Designing a minibinder against a bacterial DUF4304 domain-containing protein

Target sequence: MQNVRTQLKEHLVPELRNLGFKGSFPHFRRLHEQRIHLLTFQFDKYGTGRFIIELAVAPRGPFTTSWGKEIAEGKLTAHDLNERQRLCAKEGSDHWFSVEPHINETVDEVLELLQTQGQKFLESKN

Starting binder sequence: VSVDYRRYTDNELRRRADEFIRRPPSPEVAREFARVLAARAKRYDGDPNWDYFAEFFRRRYLA

This is the structural model for those sequences.
């Protein structure tokens, strides 16, 4: 448990910040034109050291959730939206990333997927 | 009734939950849907969207 979050904060989060994402782990935001790109790390309930990354897009300005909560754009997370894209190395599967055995390989994979399938999703919502 | 909500993606479940809150289905369909939501929500840690939907349906149909 502790290891996966610490590894992500050390090795992956700096790369997200280089791509313009801001925020506090596990929730990140990047402003792009009239949209907010949202990225959230999701962990499993059993603490297996695996994670997923969910992307979402919202318009600039306050957002009202399905349960009626209004959230300022600076506080919005991908978990506040119904429509999300999970980064997935294999299409049609419930893919989970792991920080083992080598976090650097996982970081490279995530960044590649974010810049390909992730970017395609983020642009399709614009 | 041939709809198997266990086969819905996460997006499809969240969208249908939103619809069912606005236009409630039959109680029998709602109970089955509530069970599926409860099971799906157990996969994830700290997702308020799942917590809201699972609790909304549990309270109304499974309590």
């Amino acid at each position: 448990m502790q290891n996966v979050r610490t590894q992500l904060k050390e090795h992956l989060v700096p790369e997200l910040r280089n791509l313009g994402f801001k925020g506090s782990f596990p929730h990140f935001r990047r402003l792009h034109e009239q949209r907010i790109h949202l990225l959230t790390f999701q962990f499993d309930k059993y603490g297996t050291g695996r994670f997923i990354i969910e992307l979402a897009v919202a318009p600039r300005g306050p957002f009202t959730t399905s349960w009626g909560k209004e959230i300022a754009e600076g506080k919005l997370t991908a978990h506040d939206l119904n429509e999300r894209q999970r980064l997935c190395a294999k299409e049609g599967s419930d893919h989970w990333f792991s920080v083992e055995p080598h976090i650097n390989e996982t970081v490279d994979e995530v960044l590649e997927l974010l810049q390909t399938q992730g970017q395609k999703f983020l642009e399709s919502k614009n | 009734v041939s709809v198997d909500y266990r086969r819905y993606t996460d997006n499809e479940l969240r969208r249908r939950a939103d619809e069912f809150i606005r236009r409630p289905p039959s109680p029998e369909v709602a109970r089955e849907f509530a069970r599926v939501l409860a099971a799906r929500a157990k996969r994830y840690d700290g997702d308020p969207n799942w917590d809201y939907f699972a609790e909304f349906f549990r309270r109304r149909y499974l309590a």

All structures and binding outcomes here are computed predictions, and none has been checked by experiment.

Design 1. What is the verdict on binder mutations D18->A and N49->Q: tighter, looser or the same predicted binding? Prediction: About the same. Binder N49, in helix 3, rests against target W67 and hydrogen-bonds to target N82 and the backbone of target L81. The longer glutamine keeps the W67 and N82 contacts and bonds to target R84 instead of L81, while binder F53 shifts from target S66 and N82 onto W67. Binder position 18 only grazes the target with either side chain. These exchanges appear to balance, and the starting design remains the incumbent, the best so far.

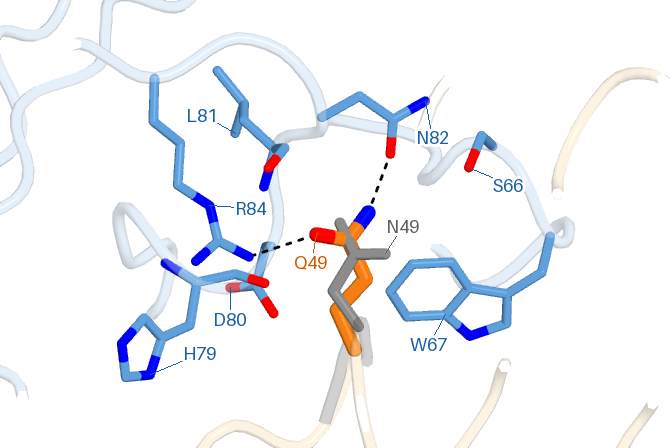
N49->Q near target W67, L81, N82 and R84, with the old side chain in gray, the new one in orange and target residues in blue. Each close-up shows one of several predicted models, with close polar atoms joined by dashes; the description keeps to bonds found in a majority of the models.

Design 2. Is predicted binding gained or reduced with D18->Y and D47->M? Prediction: Greatly reduced. In the incumbent, binder loop residue D47 lies against target H79 and forms a salt bridge with target R84, despite the like charge of target E54 nearby. The variant cannot be placed reliably on the target. Methionine cannot form that salt bridge, and a tyrosine at binder position 18 may crowd target S66 and N82, so either mutation could be responsible.

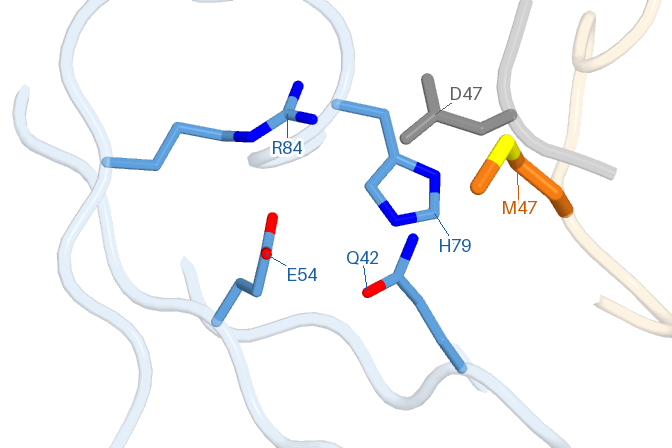
D47->M with target Q42, E54, H79 and R84.

Design 3. Would the Y52->W variant be preferred over the incumbent for engaging the target? Prediction: No; neither is expected to bind better. Binder Y52, in helix 3, leans on target W67, and tryptophan does likewise, suggesting that either aromatic ring serves. Elsewhere, binder D18 gains a hydrogen bond to target N82 and binder R43 meets target W96, while binder N49 loses its bond to the target L81 backbone. Tyrosine stays.

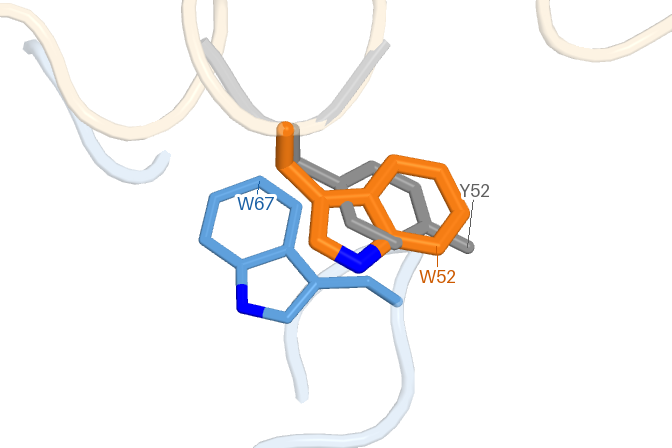
Y52->W beside target W67.

Design 4. How does the variant with A41->V and Y44->S stack up against the incumbent on modelled binding? Prediction: Far behind it. Binder loop residue Y44 fits against target Q42 and W96 and hydrogen-bonds to target R86, whereas binder A41 has no consistent contact. No dependable bound arrangement emerges for the variant. Serine lacks tyrosine's ring and reach, which is a plausible cause, although the branched valine could also disturb binder helix 2.

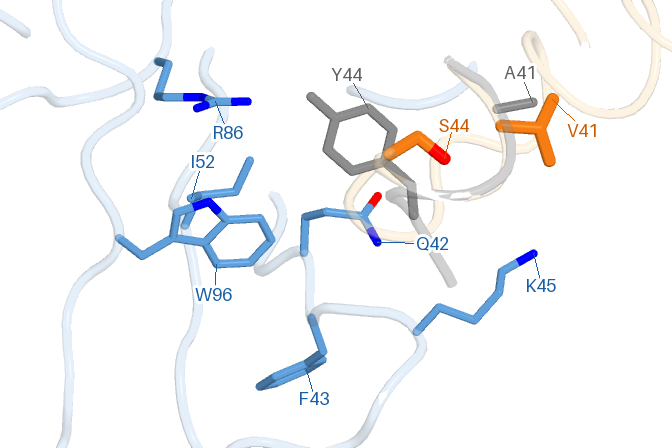
Y44->S and A41->V laid onto the incumbent's pose, near target Q42, K45, R86 and W96.

Design 5. Does computed binding rise after F53->S? Prediction: No, it falls. Binder F53, in helix 3, covers target S66 and N82, and with serine there the binder's placement becomes uncertain. Although both target residues are polar, they seem better served by a broad ring lying across them than by a small hydroxyl side chain.

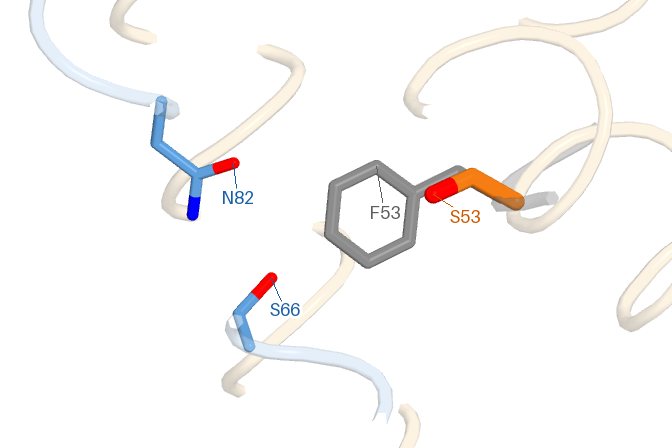
F53->S beside target S66 and N82.

Design 6. Does R15->K give the target a stronger predicted partner than the incumbent? Prediction: No, a roughly equivalent one. Binder R15, in helix 1, forms a salt bridge with target E83. Lysine keeps the charge but makes no lasting contact, while binder D45 picks up packing against target K45. The salt bridge therefore looks dispensable, at least while the positive charge remains. Arginine stays.

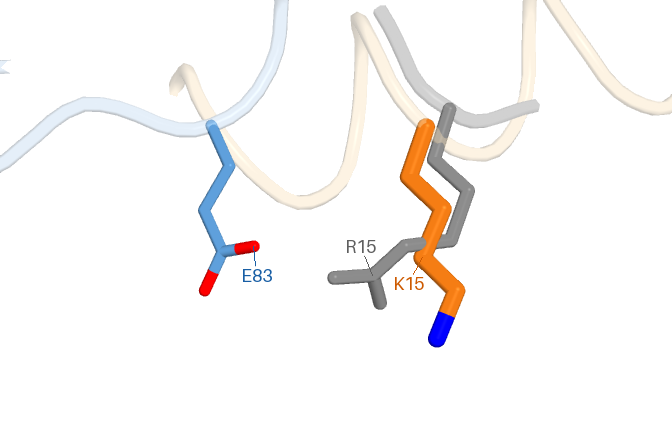
R15->K beside target E83.

Design 7. Is predicted binding tighter, looser or the same with P27->L? Prediction: About the same. Neither proline nor leucine at this position in binder helix 2 holds a contact with the target, which probably explains the indifference. The mutation is not kept.

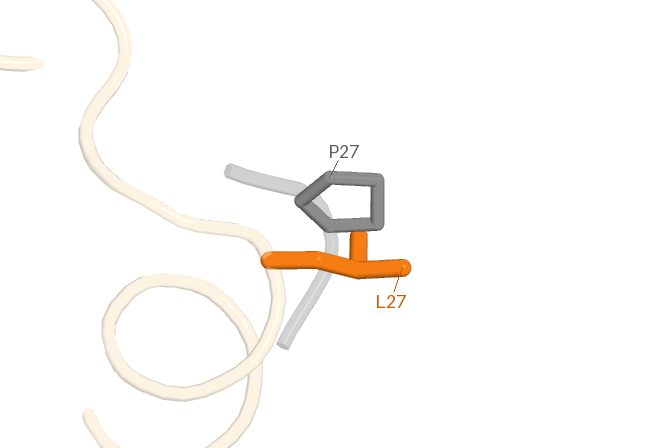
P27->L, with no target residue near enough to draw.

Design 8. Is modelled binding gained or reduced with S2->P and P48->I? Prediction: Gained. Binder P48, in helix 3, only skims target W67, H79 and D80, whereas isoleucine settles its nonpolar side chain against W67. New hydrogen bonds also join binder D18 to target S66 and binder N49 to the target H79 backbone. Binder position 2 has no stable contact before or after, so I48 is the likelier contributor, but the mutations are not tested apart. Both pass into the new incumbent.

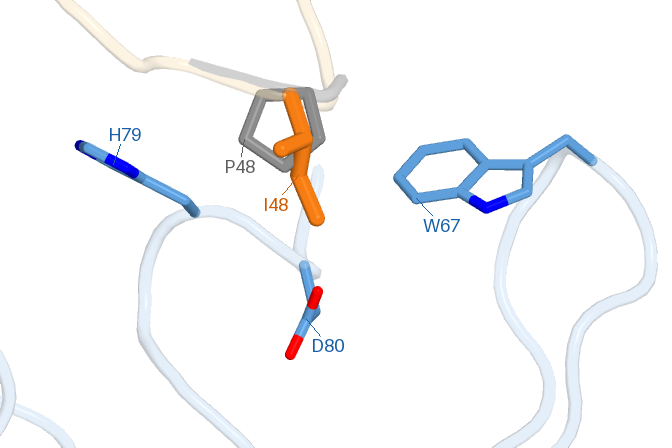
P48->I with target W67, H79 and D80.

Design 9. Would the K42->W variant be preferred over the incumbent? Prediction: Yes, it is expected to bind better. Binder K42, in helix 2, merely brushes target K45, another positive side chain. Tryptophan instead lies against target Y46. Its large ring plausibly helps by supplying aromatic packing where lysine offers little, and W42 joins the incumbent.

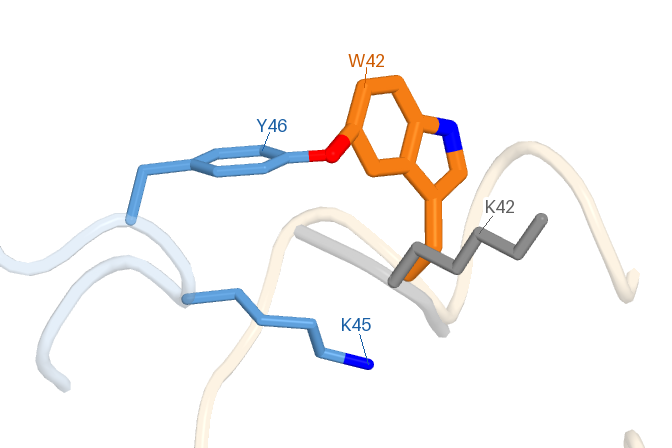
K42->W beside target K45 and Y46.

Design 10. How does R14->S stack up against the incumbent on predicted binding? Prediction: Far behind it. Binder R14 reaches from helix 1 to lie along target N82 and R84 and hydrogen-bond to the N82 backbone. The serine variant has no well-defined position on the target. Serine is probably too short to make these contacts, whose value seems to outweigh any repulsion between the arginines.

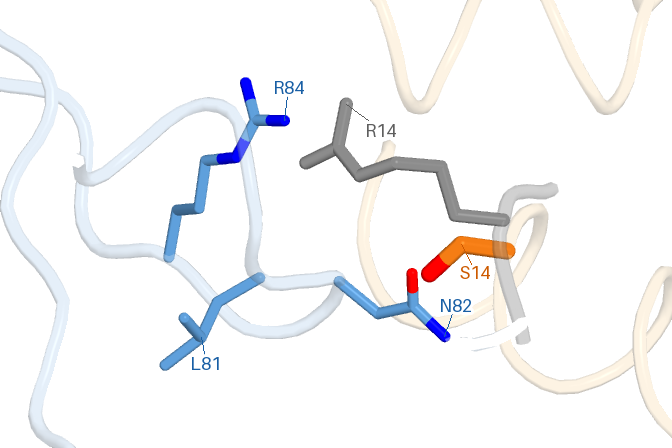
R14->S with target L81, N82 and R84.

Design 11. Does computed binding rise after W42->K and N49->Q? Prediction: No, it falls sharply. Back at lysine, binder position 42 gives up its packing on target Y46. Binder Q49 still meets target W67 and bonds to target N82, but trades the bonds to the target H79 and L81 backbone for one to target R84. Binder I48 also comes off target W67, and binder F53 off target S66 and N82. Undoing design 9 likely explains part of the fall; glutamine, though tolerated in design 1, may add to it here.

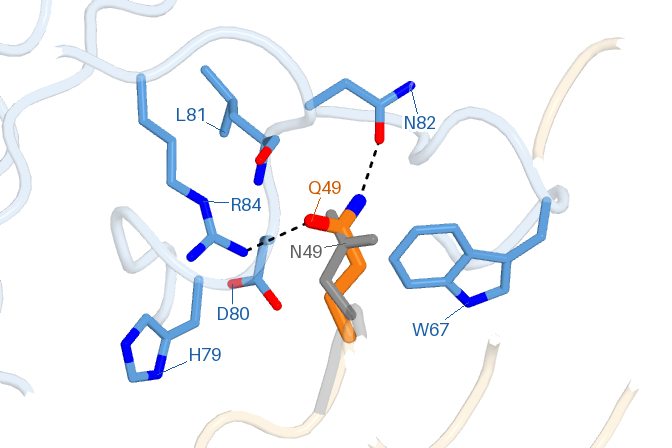
N49->Q among target W67, H79, L81, N82 and R84.

Design 12. Does W42->E give the target a stronger predicted partner than the incumbent? Prediction: No, a much weaker one. Glutamate might seem a match for target K45, but it hardly reaches K45 or Y46, and the ring packing is gone. Binder D10 also loses its salt bridge to target R86, and binder N49 its bonds to the target H79 and L81 backbone. With both lysine and glutamate trailing tryptophan, this position appears to reward packing over charge of either sign.

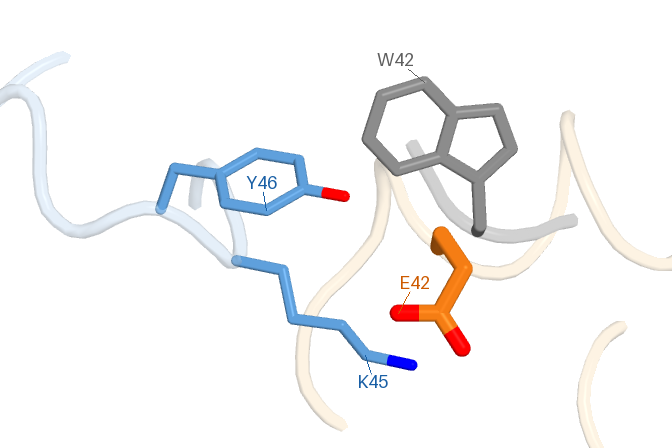
W42->E beside target K45 and Y46.

Design 13. What is the verdict on N11->H: tighter, looser or the same modelled binding? Prediction: Much looser. Binder N11, in helix 1, tucks against target E83 and hydrogen-bonds to the backbone of target R84. The histidine variant yields no trustworthy complex. A bond to the backbone demands a particular distance and angle, which the bulkier ring may be unable to meet.

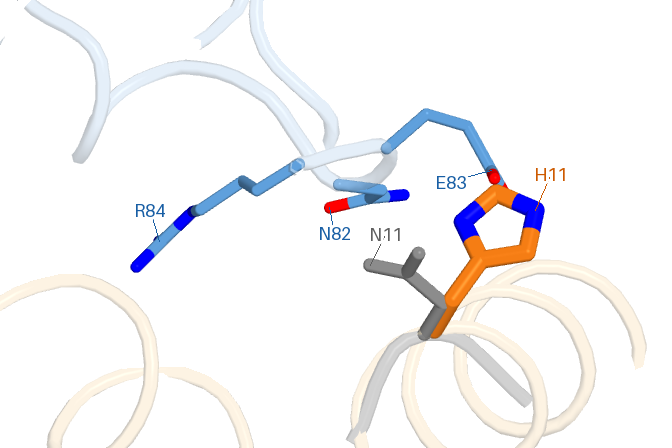
N11->H laid onto the incumbent's pose, with target N82, E83 and R84.

Design 14. Is predicted binding gained or reduced with N11->D? Prediction: Greatly reduced. Aspartate is nearly the same shape as binder N11, yet this variant also lacks a reliable placement. Its side chain cannot donate a hydrogen bond to the target R84 backbone, and it would put a negative charge beside target E83. Together with design 13, this suggests that both the size and the neutral amide of asparagine matter.

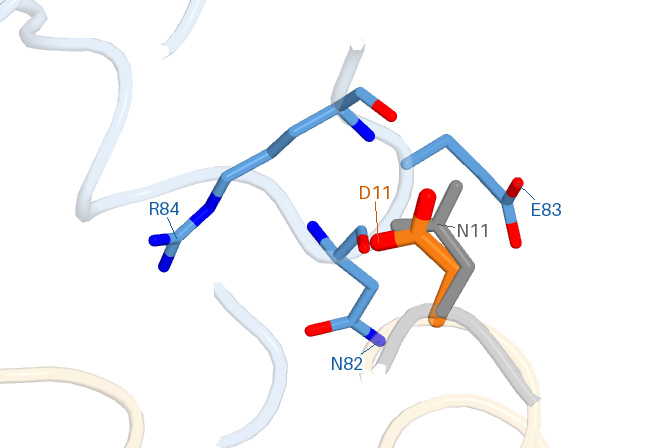
N11->D laid onto the incumbent's pose, with target N82, E83 and R84.

Design 15. Would the variant with A41->T and Y52->L be preferred over the incumbent? Prediction: No, the incumbent is expected to bind far better. Binder Y52 rests on target W67, and binder A41 makes only glancing contact with target K45. How the variant would sit is unclear. Leucine may be a poor substitute for a ring, given that tryptophan is tolerated, but threonine could also strain binder helix 2. As in design 4, the effect of position 41 cannot be separated out.

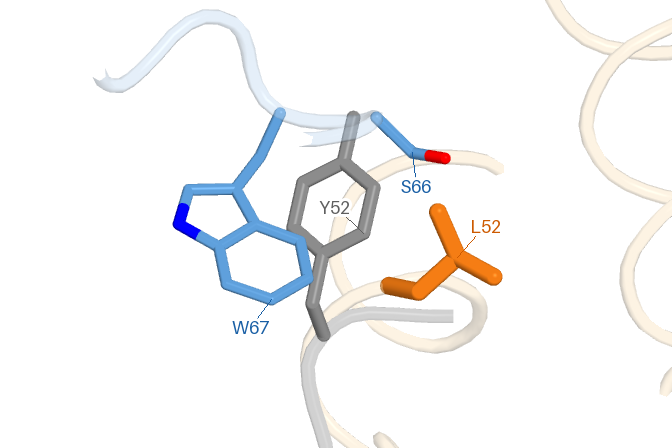
Y52->L laid onto the incumbent's pose, near target S66 and W67.

Design 16. How does G46->D stack up against the incumbent on computed binding? Prediction: Ahead of it. Binder loop residue G46 scarcely meets target H79, whereas D46 hydrogen-bonds to it through the binder backbone. Next door, binder D45 gains packing against target F43. Since the new bond does not use the carboxylate, aspartate may help by steadying a loop that glycine leaves flexible. D46 joins the incumbent.

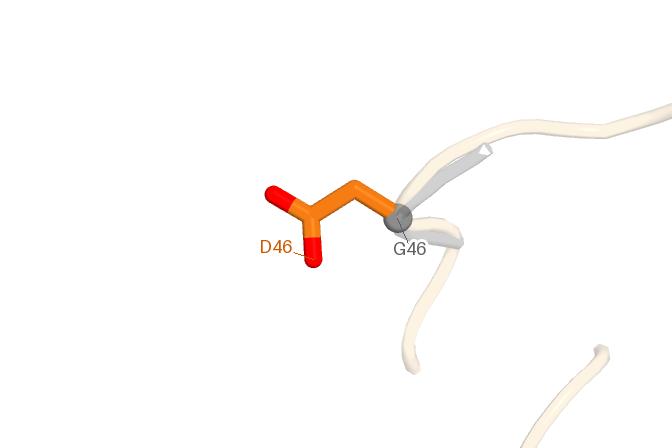
G46->D, with no target residue near enough to draw.

Design 17. Does predicted binding rise after N11->D, now made on the incumbent carrying D46? Prediction: No, it falls steeply. Here binder N11 lies against both target E83 and R84 and keeps its bond to the R84 backbone. Aspartate again leaves the complex unresolved, so the revised loop apparently cannot make up for a lost donor and an added charge in helix 1.

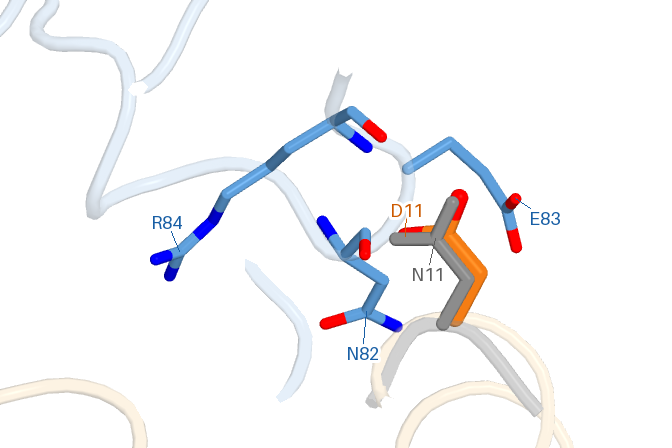
N11->D laid onto the pose of the incumbent carrying D46, with target N82, E83 and R84.

Design 18. Does N49->F give the target a stronger modelled partner than the incumbent? Prediction: No, a far weaker one. Binder N49 combines packing on target W67 with a hydrogen bond to target N82. Phenylalanine might seem suited to W67, but the variant finds no convincing fit. Its ring cannot make the hydrogen bond and may be too large for the space.

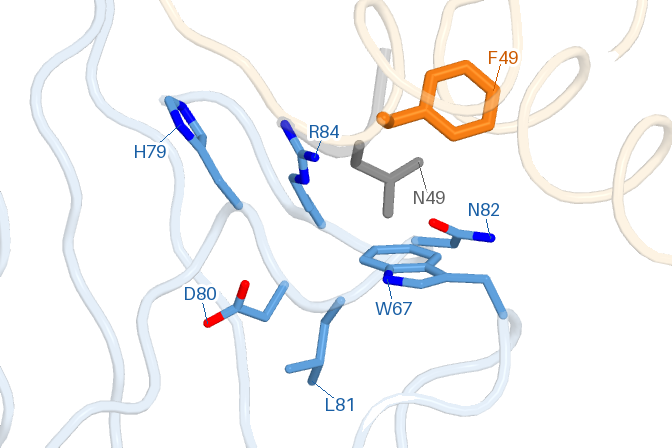
N49->F among target W67, H79, L81, N82 and R84.

Design 19. Is predicted binding tighter, looser or the same with D46->H and N49->Y? Prediction: Much looser. In the incumbent, the binder D46 backbone bonds to target H79, and binder N49 engages target W67 and N82. The variant's position is too uncertain to assign contacts. Tyrosine can hydrogen-bond, but the result fits design 18 in suggesting that a ring is too bulky at position 49. Histidine may also upset the loop, so neither mutation takes the blame alone.

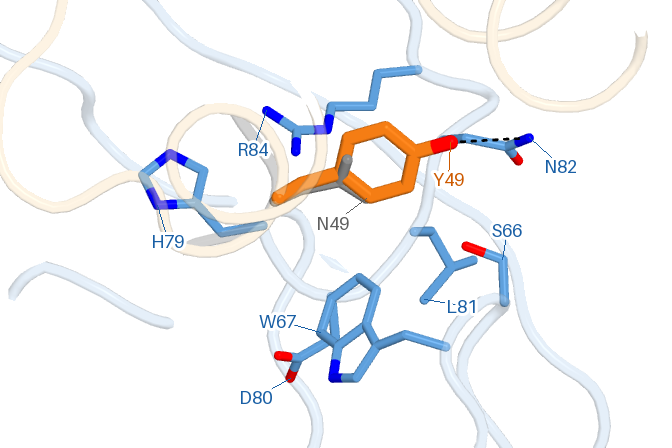
N49->Y among target S66, W67, H79, N82 and R84.

The best overall is design 16, which carries S2->P, K42->W, G46->D and P48->I. Its interface is modelled with confidence, and it is predicted to bind far better than the starting design.

Final binder sequence: VPVDYRRYTDNELRRRADEFIRRPPSPEVAREFARVLAARAWRYDDDINWDYFAEFFRRRYLA

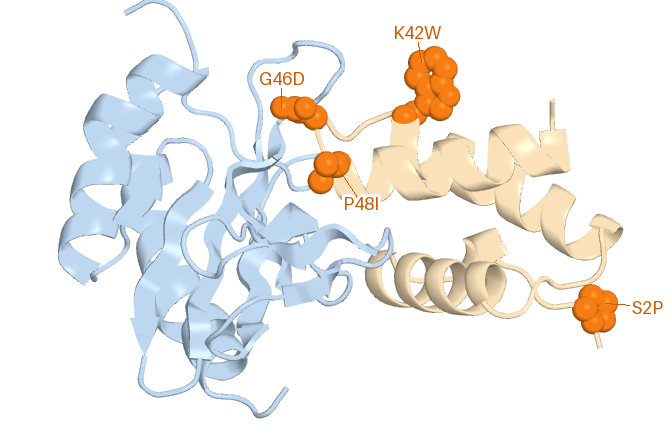
The whole final complex, with the target in pale blue, the binder in pale orange and the side chains that differ from the start as orange spheres.

The predictions favor a binder that covers the target's aromatic side chains. Target Y46 is best served by tryptophan at binder position 42. Target W67 is met by isoleucine at binder position 48 and tyrosine or tryptophan at 52. Between these, a compact amide at 49 both touches W67 and bonds to target N82, while binder F53 lays a ring across target S66 and N82.

They also favor a close polar fit to target residues N82 to R84, supplied by binder N11 and the long R14 in helix 1. In the binder loop, the favored design keeps R43 paired with target D44 and D94, the Y44 ring against target Q42, R86 and W96, and the acidic D47 paired with target R84. Aspartate is preferred to glycine at binder position 46, beside target H79.

On the binder, the predictions argue against histidine or aspartate at 11, serine at 14 or 53, lysine or glutamate at 42, and an aromatic ring at 49. Y44->S, D47->M and Y52->L also call for caution, although each is tested only alongside another mutation.